The target is a PqqD family protein from an Oscillospiraceae bacterium.

Target sequence: MRRKHMKRNENYILRQVADEYILVPLTSDFDFNGIIALNEVGKEIYDLLPQVASQEELIERLYATFDAPREEITADAEGFLAALREEKILLD

Starting binder: SLDHPMRFIHFGGIVKRLKEEMKKLINEAKEADEEDIEEIYEKVDEIYDEIEEEISDEREQLIVAQIKYSYLDKLDELAEEKRKKR

Here is the predicted structure of the unmutated complex.
Amino acid sequence: MRRKHMKRNENYILRQVADEYILVPLTSDFDFNGIIALNEVGKEIYDLLPQVASQEELIERLYATFDAPREEITADAEGFLAALREEKILLD
Amino acid sequence: SLDHPMRFIHFGGIVKRLKEEMKKLINEAKEADEEDIEEIYEKVDEIYDEIEEEISDEREQLIVAQIKYSYLDKLDELAEEKRKKR
């Protein structure tokens, strides 16, 4: 295995609820009073995580897809990834 | 803008109880043999029935249902693993 990808916590299961998605935690490792939801963009980013080796590669993929300034994509992606790390959905 | 890709949906104690009870049952299922896992499915149904009675909001009902199905799918996976070991 020559290339390390960004790693999602396998104890989260993605489920669709109407027009958005929820991340269902299967372990007792966290304790907030709710559930995390992603919109379509959030799901798209979530699906890309195991396909990229780094945050920079993720940003390149998003920039190729979305018609927005790179600095806006970067800031939004950094904020999203920071939130995923805080909730231990994204490891590392 | 990526249009705020993530949000927290806050529930009172209901979803937290469901998550905690279901995680406990999954841990029990990991230790259970094939015969005992059927009892765990029954406990899942009982917990869901109790929680469903407390929820009047349709969106919350959909979310709780998907949480239940996620845990049932995990139980199915564990049950299949135990059958293969028999």
């Amino acid at each position: 295995m020559r290339r390390k990808h960004m790693k999602r916590n396998e104890n989260y299961i993605l489920r669709q609820v109407a027009d958005e998605y929820i991340l269902v935690p299967l372990t007792s490792d966290f304790d907030f009073n709710g559930i995390i939801a992603l919109n379509e963009v959030g799901k798209e980013i979530y699906d890309l995580l195991p396909q990229v080796a780094s945050q920079e590669e993720l940003i390149e993929r998003l920039y190729a897809t979305f018609d927005a300034p790179r600095e806006e994509i970067t800031a939004d992606a950094e904020g999203f990834l920071a939130a995923l790390r805080e909730e231990k959905i994204l490891l590392d | 803008s990526l249009d705020h890709p993530m949000r927290f949906i806050h529930f009172g104690g209901i979803v937290k109880r469901l998550k905690e009870e279901m995680k406990k049952l999954i841990n029990e299922a990991k230790e259970a043999d094939e015969e005992d896992i059927e009892e765990i499915y029954e406990k899942v149904d009982e917990i869901y029935d109790e929680i469903e009675e407390e929820i009047s909001d349709e969106r919350e009902q959909l979310i709780v249902a998907q949480i239940k199905y996620s845990y049932l799918d995990k139980l199915d996976e564990l049950a299949e693993e135990k059958r293969k070991k028999r």

All structures and binding changes here are computational predictions, unconfirmed by measurement.

Does the F11P/R59Y/Y71F mutant outperform the starting binder?

Prediction: No, it underperforms and is dropped. Loop residue P11, lacking an amide hydrogen, loses the backbone hydrogen bond to target N33. In helix 3, Y59 trades a salt bridge with target E20 for a hydrogen bond, and F71 loses the bond to target P25. The pose also shifts, obscuring each mutation's share.

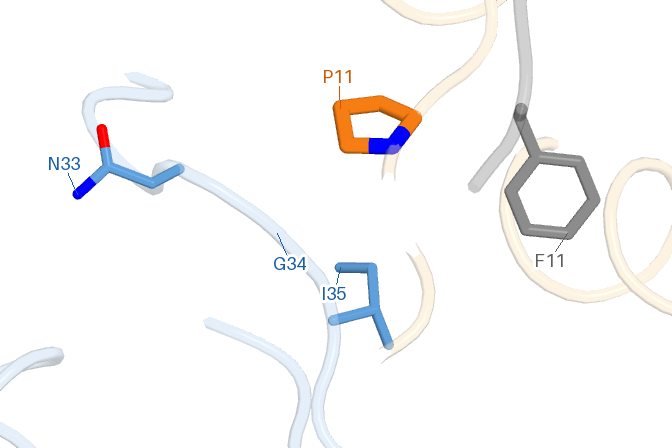
F11P near target N33 and I35, with the old side chain gray, the new one orange and target residues blue. Throughout, dashed lines are the polar contacts of just the one model drawn; some don't hold up in repeat predictions, and the text doesn't count them.

Does K23R/I67V/Y71K/D73S favour binding or disfavour it?

Prediction: It strongly disfavours it, and no reliable binding arrangement emerges. In the parent, I67 and Y71 cover target V24, L26 and I35, while D73 pairs with target R15. Disturbing these helix 3 contacts together may explain the loss.

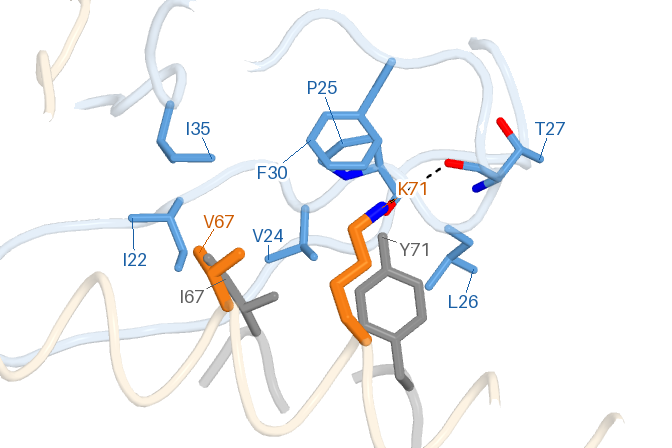
Y71K and I67V near target V24, L26 and I35.

Can you tell whether F8D/Y69F compromises binding?

Prediction: Yes, binding is compromised. On the binder's strand, F8 lay against target F32 and I36; D8 instead brings negative charge near target E87, probably causing repulsion. F69 keeps its backbone bond to target R15.

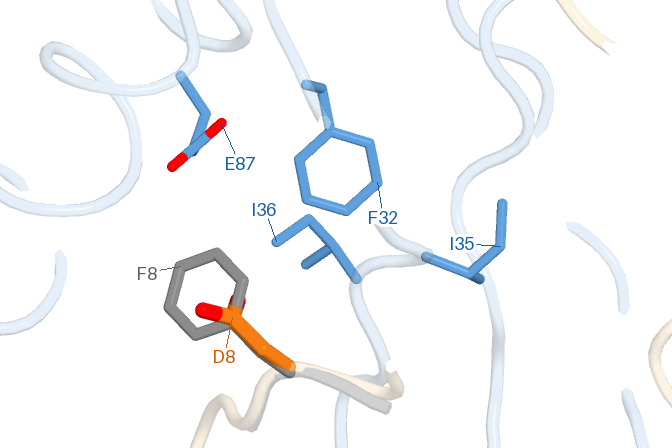
F8D near target F32, I36 and E87.

Does F8R/F11E/Q66E/S70A make the binder bind better?

Prediction: Yes, binding goes up, and this mutant becomes the parent. R8 still touches target I36 and adds salt bridges to E86 and E87. E66 adds one to target R15, while A70 exchanges its hydrogen bond to R15 for nonpolar contact. E11 keeps the backbone bond to target N33. Better charge matching plausibly contributes.

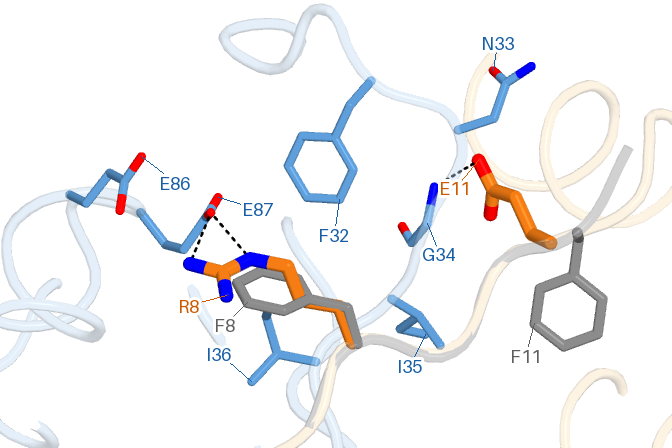
F8R and F11E near target N33, I36, E86 and E87.

What would you expect E11A/D73E to do to binding strength?

Prediction: Probably nothing, so the parent stays. A11 retains the backbone bond to target N33, which needs no particular side chain, and the longer E73 still pairs with target R15.

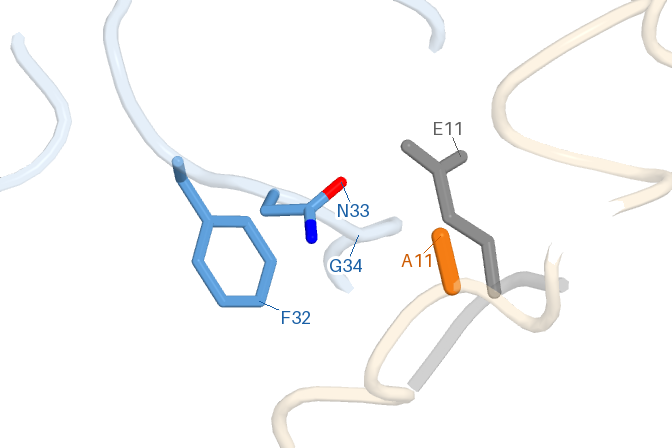
E11A beside target F32, N33 and G34.

Does E11D/L62A/A70G/D73N outperform the parent?

Prediction: No, it falls far behind, with no dependable model of the complex. G70 removes the methyl group that met target I13, R15 and V24, and may loosen helix 3. N73 removes a charge that paired with target R15. Either could matter, but neither is tested alone.

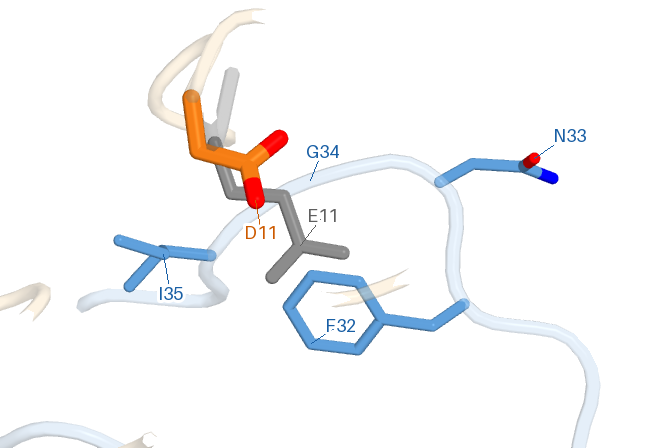
E11D near target F32, N33 and I35.

Is M6I/K19L favourable or unfavourable for binding?

Prediction: Favourable, and it becomes the parent. Loop residue I6 keeps methionine's contacts with target I36, L38, F80 and A83 and adds L84. In helix 1, L19 gives up a hydrogen bond to target G34 but adds F32 and I35 to its contact with P25. These nonpolar surroundings may suit leucine better than lysine.

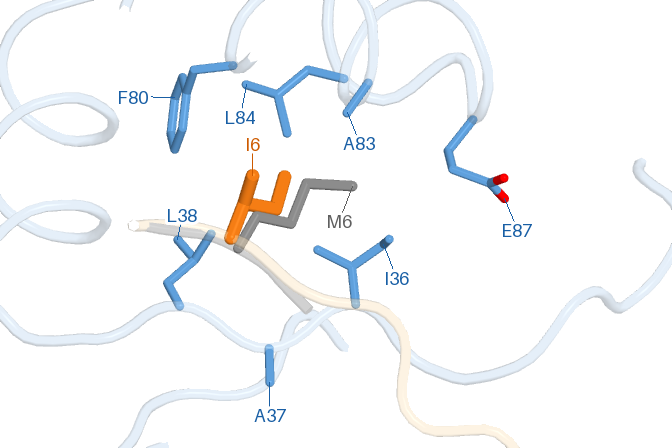
M6I among target I36, L38, F80 and L84.

Does P5A/R7N/Y71K compromise binding?

Prediction: Yes, severely. A5 no longer reaches target I45, N7 loses the salt bridge to target E20, and K71 loses contact with target V24. Their backbone-directed hydrogen bonds survive, suggesting that these cannot make up for the lost side-chain contacts.

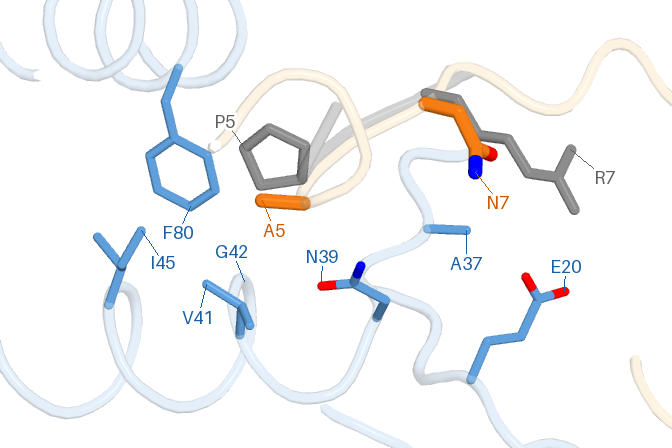
P5A and R7N near target E20, A37 and I45.

Does I6S/K30M make the binder bind better?

Prediction: No, binding stays about the same, and the parent is kept. S6 abandons the nonpolar patch around target F80 but hydrogen bonds to N39, while binder H4 gains contacts with target E72 and D76. The loop apparently compensates, so isoleucine is not indispensable. Position 30 has no lasting target contact either way.

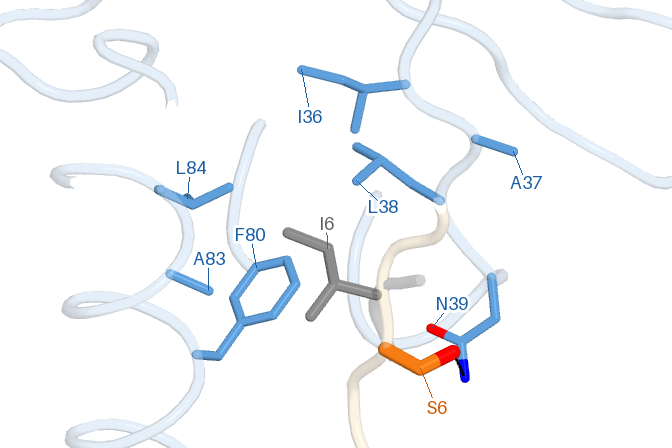
I6S near target L38, N39 and F80.

What effect, if any, would you expect from L2K/P5T/L19W?

Prediction: Probably weaker binding, so it is discarded. L2 rested against target V41, F66 and D76, whereas K2 only grazes D76. T5 loses target I45, and W19 loses target I35 while gaining a bond to P25. Reduced nonpolar contact is a plausible cause.

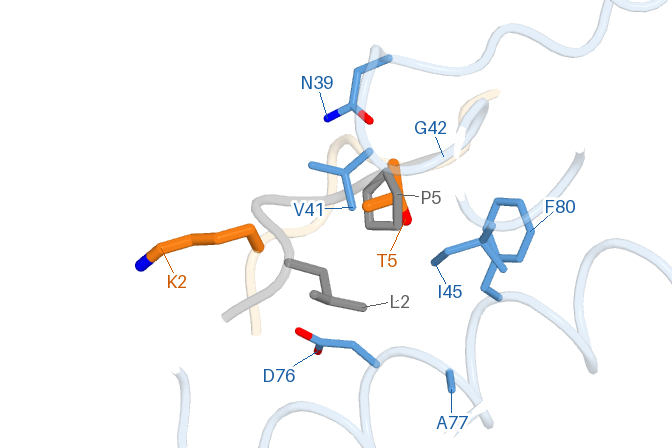
P5T and L2K near target V41, I45 and D76.

Does H4G/R7Y/N27D outperform the parent?

Prediction: Yes, and it becomes the parent. Y7 leaves arginine's partners, target E20 and A37, to lie against I36, F80 and A83. The strand appears to slip by one residue: binder R8 takes over target E20 and A37, and binder I6 replaces P5 in backbone pairing with target N39. G4 gives up its bond to N39, while D27 gains one to target S28. The new alignment may help by placing a ring on the nonpolar patch while preserving the salt bridge.

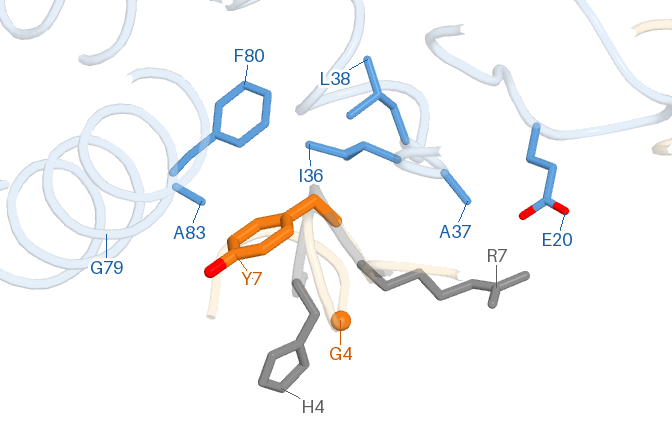
R7Y and H4G with target E20, I36, F80 and A83.

Does R8H/Y71D favour binding or disfavour it?

Prediction: It disfavours it heavily. H8 keeps the backbone bond to target A37 but loses the salt bridge to E20. D71 loses tyrosine's contacts with target P25 and L26, probably because a short, charged side chain suits this nonpolar spot poorly.

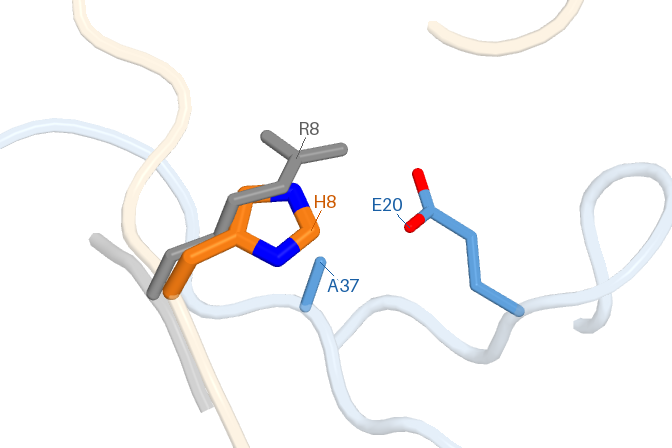
R8H beside target E20 and A37.

Can you tell whether K23W/Y71F compromises binding?

Prediction: No, binding is intact but no better, so the parent stays. W23 trades lysine's hydrogen bonds to target F32 and N33 for bonds to P25 and T27. F71 loses the bond to target P25 but covers V24 and L26, suggesting that the ring matters more than its hydroxyl.

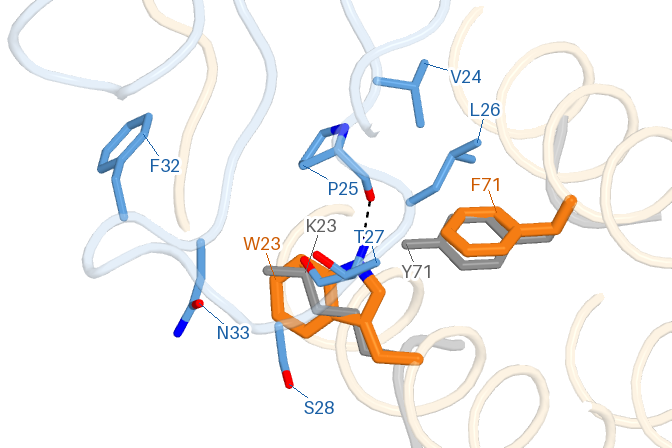
K23W and Y71F along target V24, P25, L26 and T27.

Does D3N/K23W/Y71F improve binding?

Prediction: No, it stays about the same, and the parent is retained. W23 and F71 again touch target L26, while N3 loses the backbone hydrogen bond to target N39. Comparison with the previous mutant suggests that D3N itself matters little.

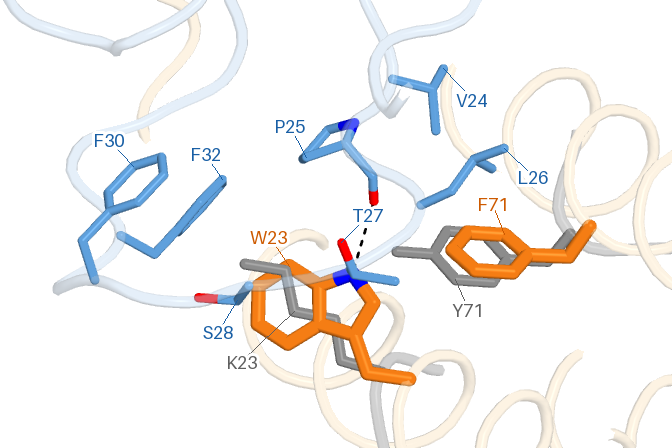
K23W and Y71F near target P25, L26 and S28.

What would you expect I6L/I63M/E66S/I67Y to do to binding?

Prediction: Probably weaken it greatly. S66 loses the salt bridge to target R15 and the contact with V17. Yet L6 keeps isoleucine's contacts, and M63 and Y67 add contact around target I22, so the contacts do not fully explain so large a drop.

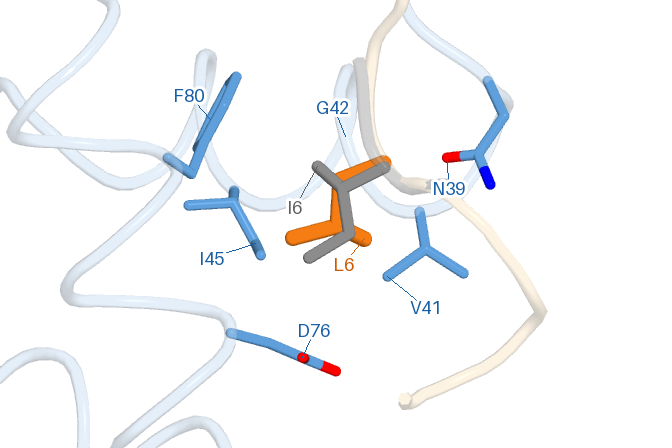
I6L among target V41, I45 and F80.

Does D3P/Y7F/I63Y/I67Y outperform the parent?

Prediction: No, they perform alike, and the parent stays. P3 loses its bond to target N39, but F7 adds target L38 and L84, Y63 hydrogen bonds to target E20, and Y67 adds target I22 and P25. More contact need not bring a gain. Tyrosine at 67 is tolerated here, so it alone is unlikely to explain the previous drop.

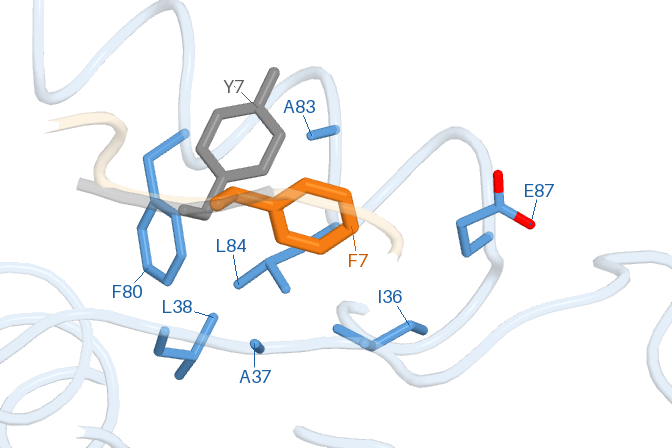
Y7F among target I36, L38, F80 and L84.

The best design combines F8R/F11E/Q66E/S70A, M6I/K19L and H4G/R7Y/N27D. It has a confidently modelled interface and is predicted to bind far better than the start.

Final binder: SLDGPIYRIHEGGIVKRLLEEMKKLIDEAKEADEEDIEEIYEKVDEIYDEIEEEISDEREQLIVAEIKYAYLDKLDELAEEKRKKR

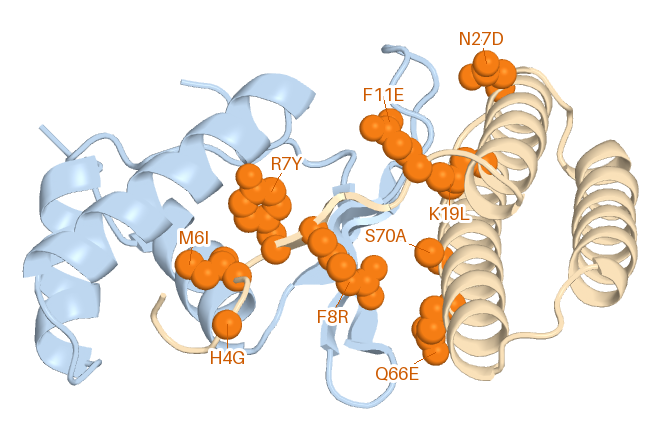
The final complex, with the target pale blue, the binder pale orange and side chains that differ from the start as orange spheres.

Although the mutations come in groups, the predictions favour a consistent arrangement. Binder positions 6, 8 and 10 pair through their backbones with target N39, A37 and I35. Nonpolar side chains at 2 and 6 cover the surface around target V41, though serine at 6 is tolerated in an earlier parent. An aromatic ring at 7 meets target I36 and F80, and leucine at 19 meets target P25.

On helix 3, the predictions favour alanine at 70, a large nonpolar side chain at 67 against target V24 and I35, and a ring at 71 against target L26. Charges should complement the target: arginine at 8 and 59 for its E20, and acidic residues at 66 and 73 for its R15. Substitutions to avoid, judging by the mutants predicted to bind worse, include a charge at 2 or 71, aspartate or histidine at 8, proline at 11, glycine at 70, and removal of the acids facing target R15.